The target is an HTH domain-containing protein from Paracoccus: MPYEPNGPGWKRGATSADAAAKIAPRAETLRQMALDALRAAGEPMTADEIAARLRMDRLSIRPRISELKSAGRVVDSGQRGKTQAGKNAVRWRIAGAGGANHG

The starting binder is a nanobody: QVQLQESGGGLVQAGGSLRLSCAVSGIISRYYIVYWYRQAPGKQRELVAIISGSGSSAYADSAKGRFTISRDNTKNTVYLQMDNLKPEDTAVYYCNARVGRSDYWGQGTQVTVSS

The predicted pose of the binder on its target:
Amino acid sequence: MPYEPNGPGWKRGATSADAAAKIAPRAETLRQMALDALRAAGEPMTADEIAARLRMDRLSIRPRISELKSAGRVVDSGQRGKTQAGKNAVRWRIAGAGGANHG
Amino acid sequence: QVQLQESGGGLVQAGGSLRLSCAVSGIISRYYIVYWYRQAPGKQRELVAIISGSGSSAYADSAKGRFTISRDNTKNTVYLQMDNLKPEDTAVYYCNARVGRSDYWGQGTQVTVSS
């Protein structure tokens, strides 16, 4: 997995329960955070990789990625990654940026 | 290189307030995400709050309603305003930033809340 699981907040309980559990931000906020995560990474990521970087529940983030795709804000980068369950998944990039580089 | 330095911790009575700062240096991008964690004695480190590059934020349940995370990009500093502090908030507070694929941590600042 490209996500680094060793951070103190990325333990089983911290990721799934503490970061995302009880009051999720509004969907608009989550969409912006997903875009910010892609900018922070400087490389394409799957929805699950984005969720992991945000320390948020993947079920909260996956619909936001679908919404961003439908709105034209993210596009298929041509790269593939894995879901948390190990299945193939699109790695998304921010639309209009080309192959995004770290700045 | 990338360095994070926390400040603002100290001893405060229950019900009081503290403002923690996380000064970030050595990062060129403005898009880095900052996380505040805390670790109490004998407990695992837990996430308290997160702020993204655009200023969007989210909180753990234990922090909601009492803590506010914010950032000042002109100073490359992230703040954690902690109000209505309780003895169970006693912990070392750490800021963390993920840049690319690397995590960077501050040394921590002690917060002690007396009853």
């Amino acid at each position: 997995m490209p996500y680094e699981p060793n951070g103190p907040g990325w333990k089983r309980g911290a990721t799934s329960a503490d970061a995302a559990a009880k009051i999720a931000p509004r969907a608009e906020t989550l969409r912006q955070m997903a875009l910010d995560a892609l900018r922070a990474a400087g490389e394409p990521m799957t929805a699950d990789e984005i969720a992991a970087r945000l320390r948020m529940d993947r079920l909260s983030i996956r619909p936001r990625i679908s919404e961003l795709k439908s709105a034209g804000r993210v596009v298929d980068s041509g790269q593939r990654g894995k879901t948390q369950a190990g299945k193939n998944a699109v790695r998304w990039r921010i639309a209009g940026a080309g192959g995004a580089n770290h700045g | 290189q990338v360095q994070l330095q926390e400040s603002g911790g100290g001893l405060v009575q229950a019900g009081g307030s503290l403002r923690l700062s996380c000064a970030v240096s050595g990062i060129i991008s403005r898009y880095y995400i900052v996380y505040w964690y805390r670790q109490a004695p004998g407990k695992q480190r837990e996430l308290v709050a997160i702020i993204s590059g655009s200023g969007s934020s989210a909180y753990a349940d234990s922090a909601k309603g009492r803590f506010t995370i914010s950032r000042d990009n002109t100073k490359n500093t992230v703040y954690l305003q902690m109000d209505n502090l309780k003895p169970e908030d006693t912990a070392v507070y750490y800021c963390n930033a993920r840049v690319g694929r690397s995590d960077y941590w501050g040394q921590g600042t002690q917060v002690t809340v007396s009853s």

The site is a helical surface running through target Met33, Asp36, Ala40 and Leu54, bordered by Arg39, Arg53 and the loop residue Arg55. The nanobody meets it with its three CDR loops and part of its framework. Residues are numbered sequentially along each chain, not by an antibody scheme. All structures and binding outcomes here are computed, not measured. Each variant is built on, and compared with, the best design so far, called the parent sequence.

With phenylalanine in place of Tyr31 and asparagine in place of Tyr32, both in CDR1, predicted affinity turns out about unchanged. The pose shifts, but Phe31 keeps the contact with target Arg39 and adds Ala40, while position 32 only grazes Ala40 either way. Neither tyrosine hydroxyl seems essential. The starting design remains the parent sequence.

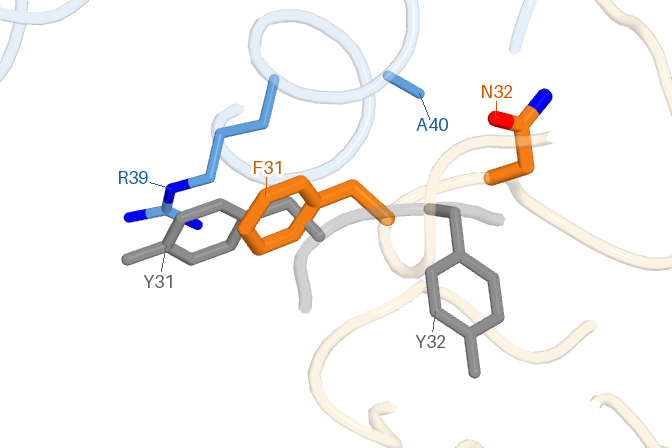
Phe31 and Asn32 near target Arg39 and Ala40, with old side chains gray, new ones orange and target residues blue. Here and below, any dashes link polar atoms that lie close in one sampled model; only those that persist from model to model count as bonds in the text.

Against the parent sequence, glutamate in place of both Tyr31 and CDR3's Asp103 likely wins on binding. In a shifted pose, Glu31 rests against target Arg39 as tyrosine did, and Glu103 preserves the salt bridge to target Arg55. Extra negative charge and a longer acidic side chain may suit this arginine-rich surface, though their effects cannot be separated. Both mutations are carried forward.

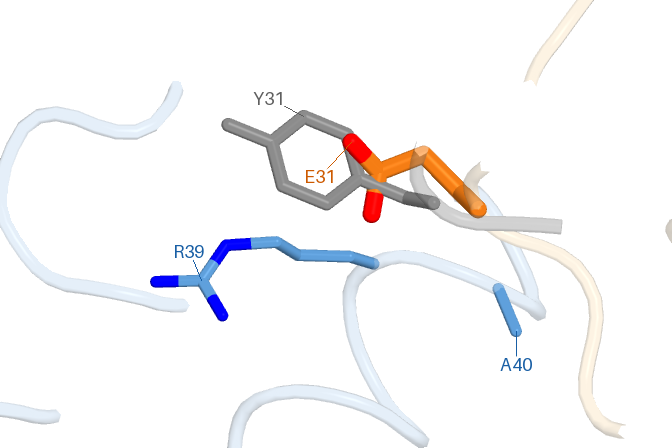
Glutamate in place of Tyr31, with target Arg39 and Ala40.

Proline in place of Ile33 with phenylalanine in place of Tyr35 renders the binder far less potent in the prediction. Ile33 lies against target Ala37, Ala40 and Arg53, whereas proline only brushes Met33. Phe35 lacks the hydroxyl that bonds to the backbone of target Arg53, and it moves from Arg55 to Met33 as the pose shifts. These CDR1 residues probably help seat the binder, and both are kept as they were.

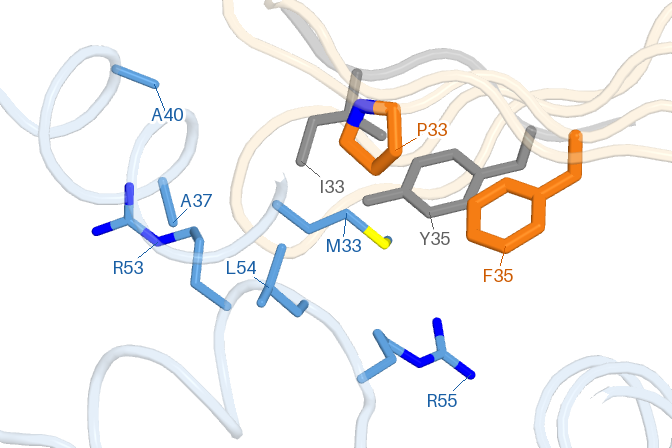
Pro33 and Phe35 with target Met33, Ala37, Ala40, Arg53 and Arg55.

With leucine in place of both Ile50 and Ser52 in CDR2, modelled binding is much worse. Leu50 leaves target Met33 and Leu54 for Arg55. Leu52 takes up that nonpolar patch but cannot make serine's hydrogen bond to target Asp36. The added bulk apparently fails to compensate for the lost bond and altered pose, and the variant is discarded.

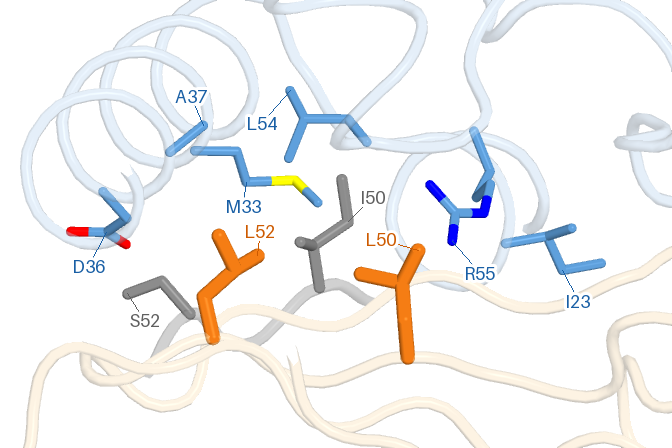
Leu50 and Leu52 with target Met33, Asp36, Leu54 and Arg55.

The likely effect of glycine in place of Ser54 and methionine in place of Glu103 is that binding gets much weaker. No reliable pose emerges. In the parent sequence, Ser54 hydrogen-bonds to target Asp36 and Glu103 pairs with target Arg55. Removing the hydroxyl and the charge together plausibly loosens both ends of the interface, so neither mutation is retained.

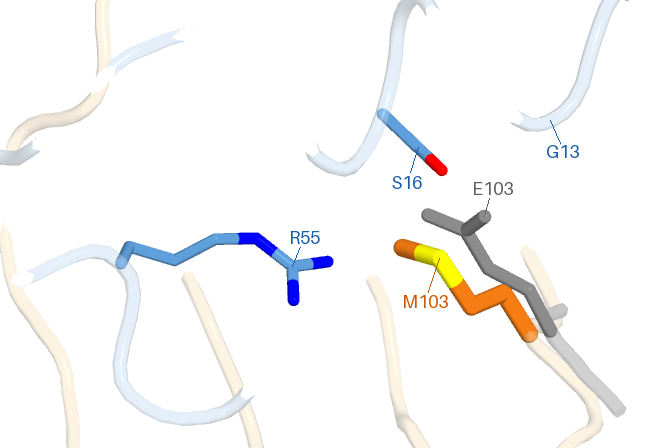
Methionine in place of Glu103, laid onto the parent pose near target Ser16 and Arg55.

The expected effect on affinity of glutamine in place of Tyr35 and leucine in place of Ser56 is strongly detrimental. Again the complex cannot be modelled with confidence. Glutamine can form hydrogen bonds but lacks the ring that tyrosine lays against target Arg55, and leucine may be too large where CDR2's Ser56 meets target Met33. The parent sequence stands.

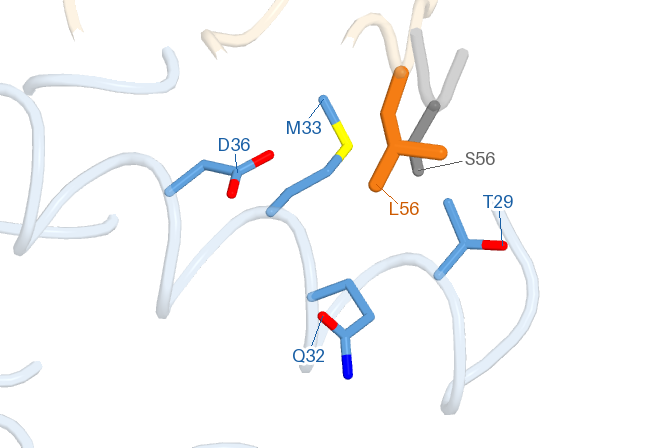
Leucine in place of Ser56, with target Thr29, Gln32, Met33 and Asp36.

Predicted affinity with tryptophan in place of Tyr32 and threonine in place of Ile50 turns out far lower. The pose moves, and Trp32 finds no consistent partner on the target. Thr50 keeps target Met33 but loses Leu54. Since position 32 contributes little contact to begin with, the smaller, more polar residue at 50 is a plausible cause, though tryptophan's bulk may also matter. Both are dropped.

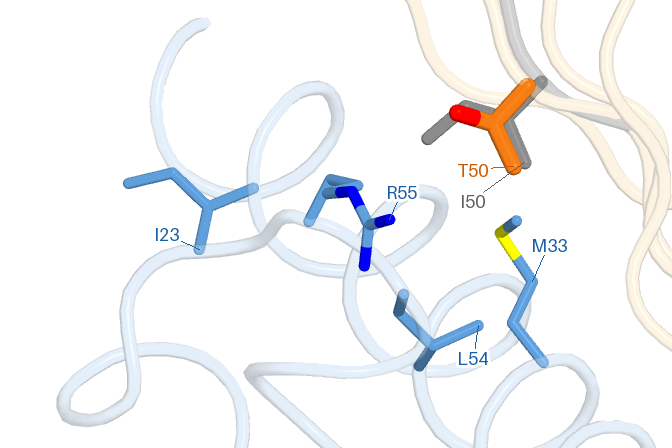
Threonine in place of Ile50, with target Ile23, Met33, Leu54 and Arg55.

Against the parent sequence, aspartate in place of Ser52 with lysine in place of Arg98 likely loses heavily on binding. No dependable pose is found. Aspartate would put a negative charge beside target Asp36, where serine donates a hydrogen bond. Lysine retains the positive charge that CDR3's Arg98 holds near target Arg53 and Arg55. Repulsion is possible at both sites, and the variant is set aside.

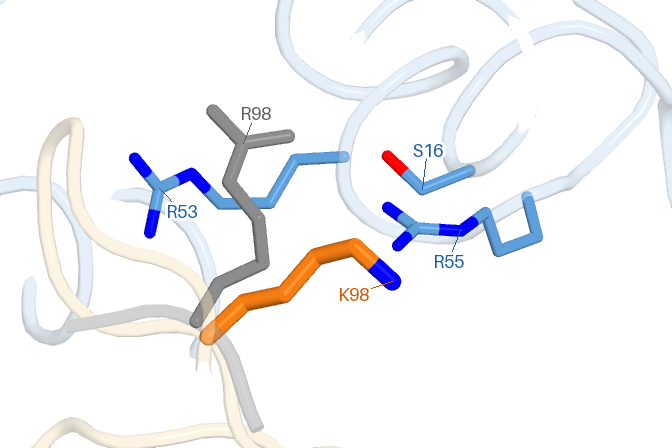
Lysine in place of Arg98, laid onto the parent pose near target Arg53 and Arg55.

Isoleucine in place of Tyr35 with leucine in place of Ser57 is predicted to render the binder less potent. Ile35 loses the bond to the backbone of target Arg53 and scarcely reaches Arg55, and the binder's Ile33 also loses touch with Arg53. Position 57 in CDR2 stays peripheral, near target Thr29. Tyrosine's reach and hydroxyl again appear useful, and the parent sequence is unchanged.

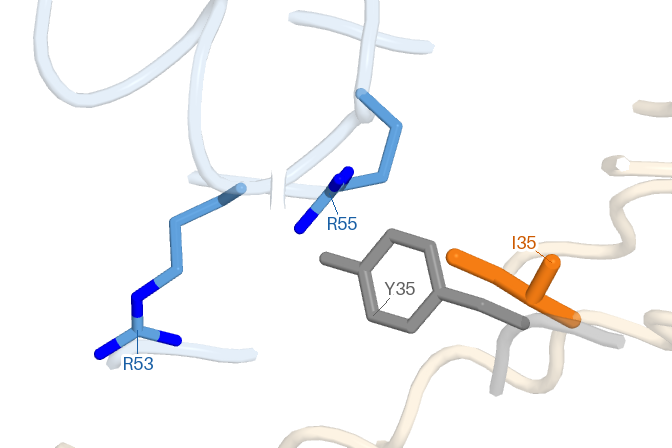
Isoleucine in place of Tyr35, with target Arg53 and Arg55.

With arginine in place of both Tyr59 and Gly100, computed binding is essentially unaffected. Position 59 only skims target Ile23 with either residue. In CDR3, Arg100 keeps the backbone hydrogen bond to target Arg53 and adds a main-chain bond to Ala40. The extra bond brings no evident benefit, and neither arginine is adopted.

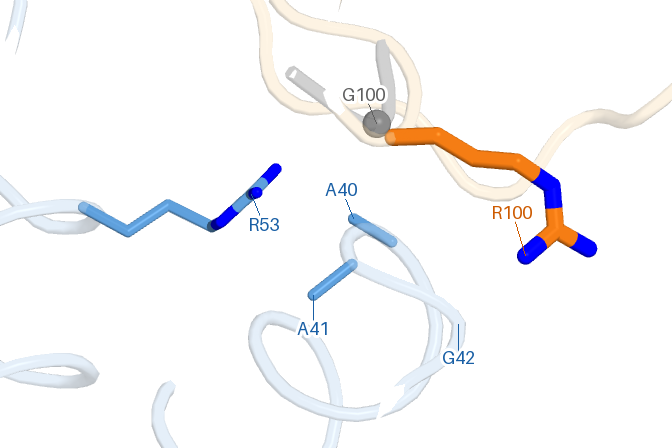
Arginine in place of Gly100, with target Ala40, Ala41, Gly42 and Arg53.

The likely effect of asparagine in place of Ser52 and leucine in place of Glu103 is that binding gets far weaker. The prediction settles on no trustworthy pose. Leucine, like methionine, cannot form a salt bridge to target Arg55, and asparagine may fit less neatly than serine against target Asp36. Both mutations are rejected.

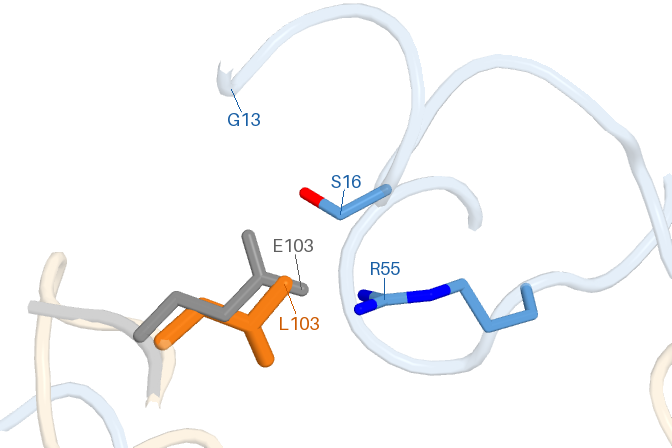
Leucine in place of Glu103, laid onto the parent pose near target Ser16 and Arg55.

The expected effect on affinity of threonine in place of Ser52 and glycine in place of Ala58 is beneficial. Thr52 keeps the hydrogen bond to target Asp36 and adds contact with Met33, presumably through its extra methyl group. Gly58 loosens CDR2's contact with target Pro25, and the pose adjusts. Threonine offers the more obvious explanation, but glycine may contribute. This variant becomes the parent sequence.

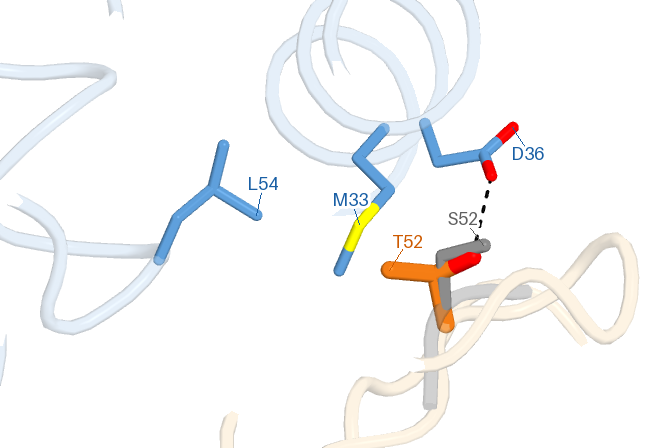
Threonine in place of Ser52, with target Met33, Asp36 and Leu54.

Predicted affinity with alanine in place of Ser56 and isoleucine in place of Arg98 turns out higher. Ile98 removes a positive charge from beside target Arg53 and Arg55 and nestles against Trp10 and Arg53, probably exchanging repulsion for nonpolar contact. Position 56 switches from target Met33 to Gln32. The binder's Ile50 gains target Ile23, although Gly100 loses a main-chain bond to Ala40. The two mutations share the credit and pass into the parent sequence.

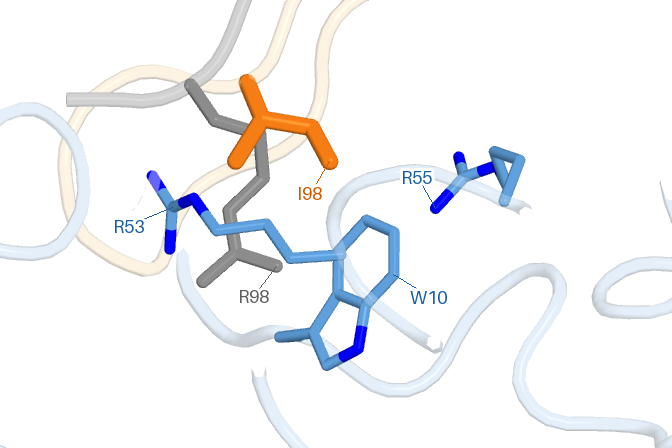
Isoleucine in place of Arg98, with target Trp10, Arg53 and Arg55.

Against this parent sequence, serine in place of Thr52 with isoleucine in place of Gly100 likely loses by a wide margin. Ser52 still bonds to target Asp36 but gives up Met33, while Ile100 retains the backbone bond to target Arg53. So small a change in contacts does not explain so large a loss. A branched side chain might strain CDR3 where glycine and arginine do not. The variant is not kept.

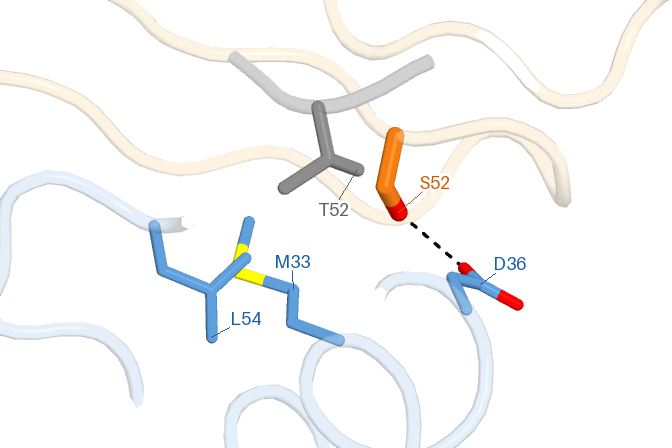
Serine in place of Thr52, with target Met33, Asp36 and Leu54.

Methionine in place of Glu31 with leucine in place of Ser57 renders the binder less potent in the model. Met31 still lies against target Arg39, and position 57 remains marginal. The pose shifts, however, separating the binder's Ile50 from target Ile23 and Ile98 from target Trp10. Leu57 has now appeared in two weaker variants, which makes it a suspect without proving it responsible. The parent sequence is retained.

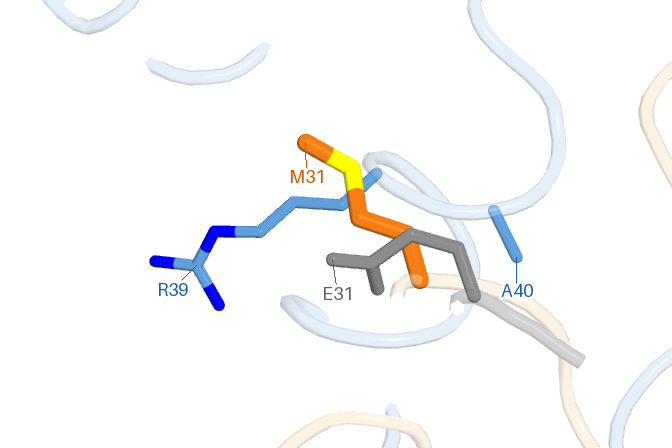
Methionine in place of Glu31, with target Arg39 and Ala40.

With lysine in place of Glu31 and arginine in place of Ser102, predicted binding is about the same. Lys31 contacts target Arg39 despite their like charges, and CDR3's position 102 trades a glancing contact with target Gly7 and Pro8 for one with Trp10. Unless the mutations offset each other, charge at position 31 matters little. Neither is carried forward.

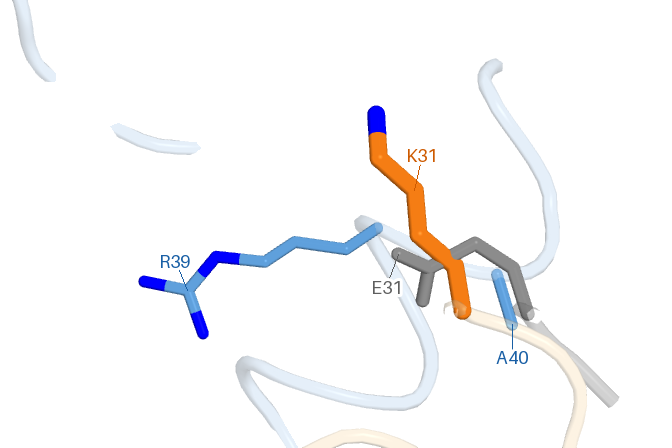
Lysine in place of Glu31, with target Arg39 and Ala40.

The best design overall, predicted to bind far better than the start and with a confidently modelled interface, carries Glu31, Thr52, Ala56, Gly58, Ile98 and Glu103: QVQLQESGGGLVQAGGSLRLSCAVSGIISREYIVYWYRQAPGKQRELVAIITGSGASGYADSAKGRFTISRDNTKNTVYLQMDNLKPEDTAVYYCNAIVGRSEYWGQGTQVTVSS

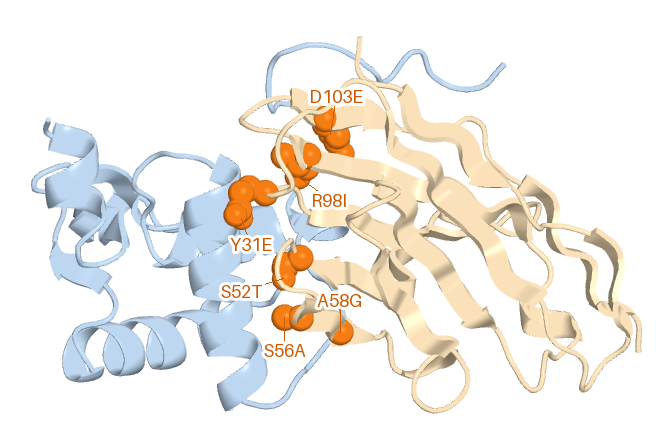
The final complex, with the target pale blue, the binder pale orange and side chains that differ from the start as orange spheres.

The predictions favor a binder that combines close nonpolar contact with well-placed polar groups, although paired mutations leave each individual preference an inference. Target Asp36 is best met by small hydroxyl side chains, Thr52 and Ser54, with threonine also covering Met33. Isoleucines suit the nonpolar patches: position 33 on target Ala37 and Ala40, position 50 on Ile23, Met33 and Leu54, and position 98 on Trp10 and Arg53. Target Arg55 favors an acid at binder position 103, supported by hydrogen bonds from Tyr37 and Asn96 and by the ring of Tyr35, which also bonds to the backbone of target Arg53. The binder's Arg101 pairs with target Glu43.

Binder positions 31, 59 and 102 appear relatively tolerant. The predictions argue against replacing Tyr35 or Ile50, removing the acid at 103, or keeping a positive charge at 98. They also disfavor an acid or anything larger than threonine at 52 and, more tentatively, proline at 33, leucine at 56 or 57, and isoleucine at 100.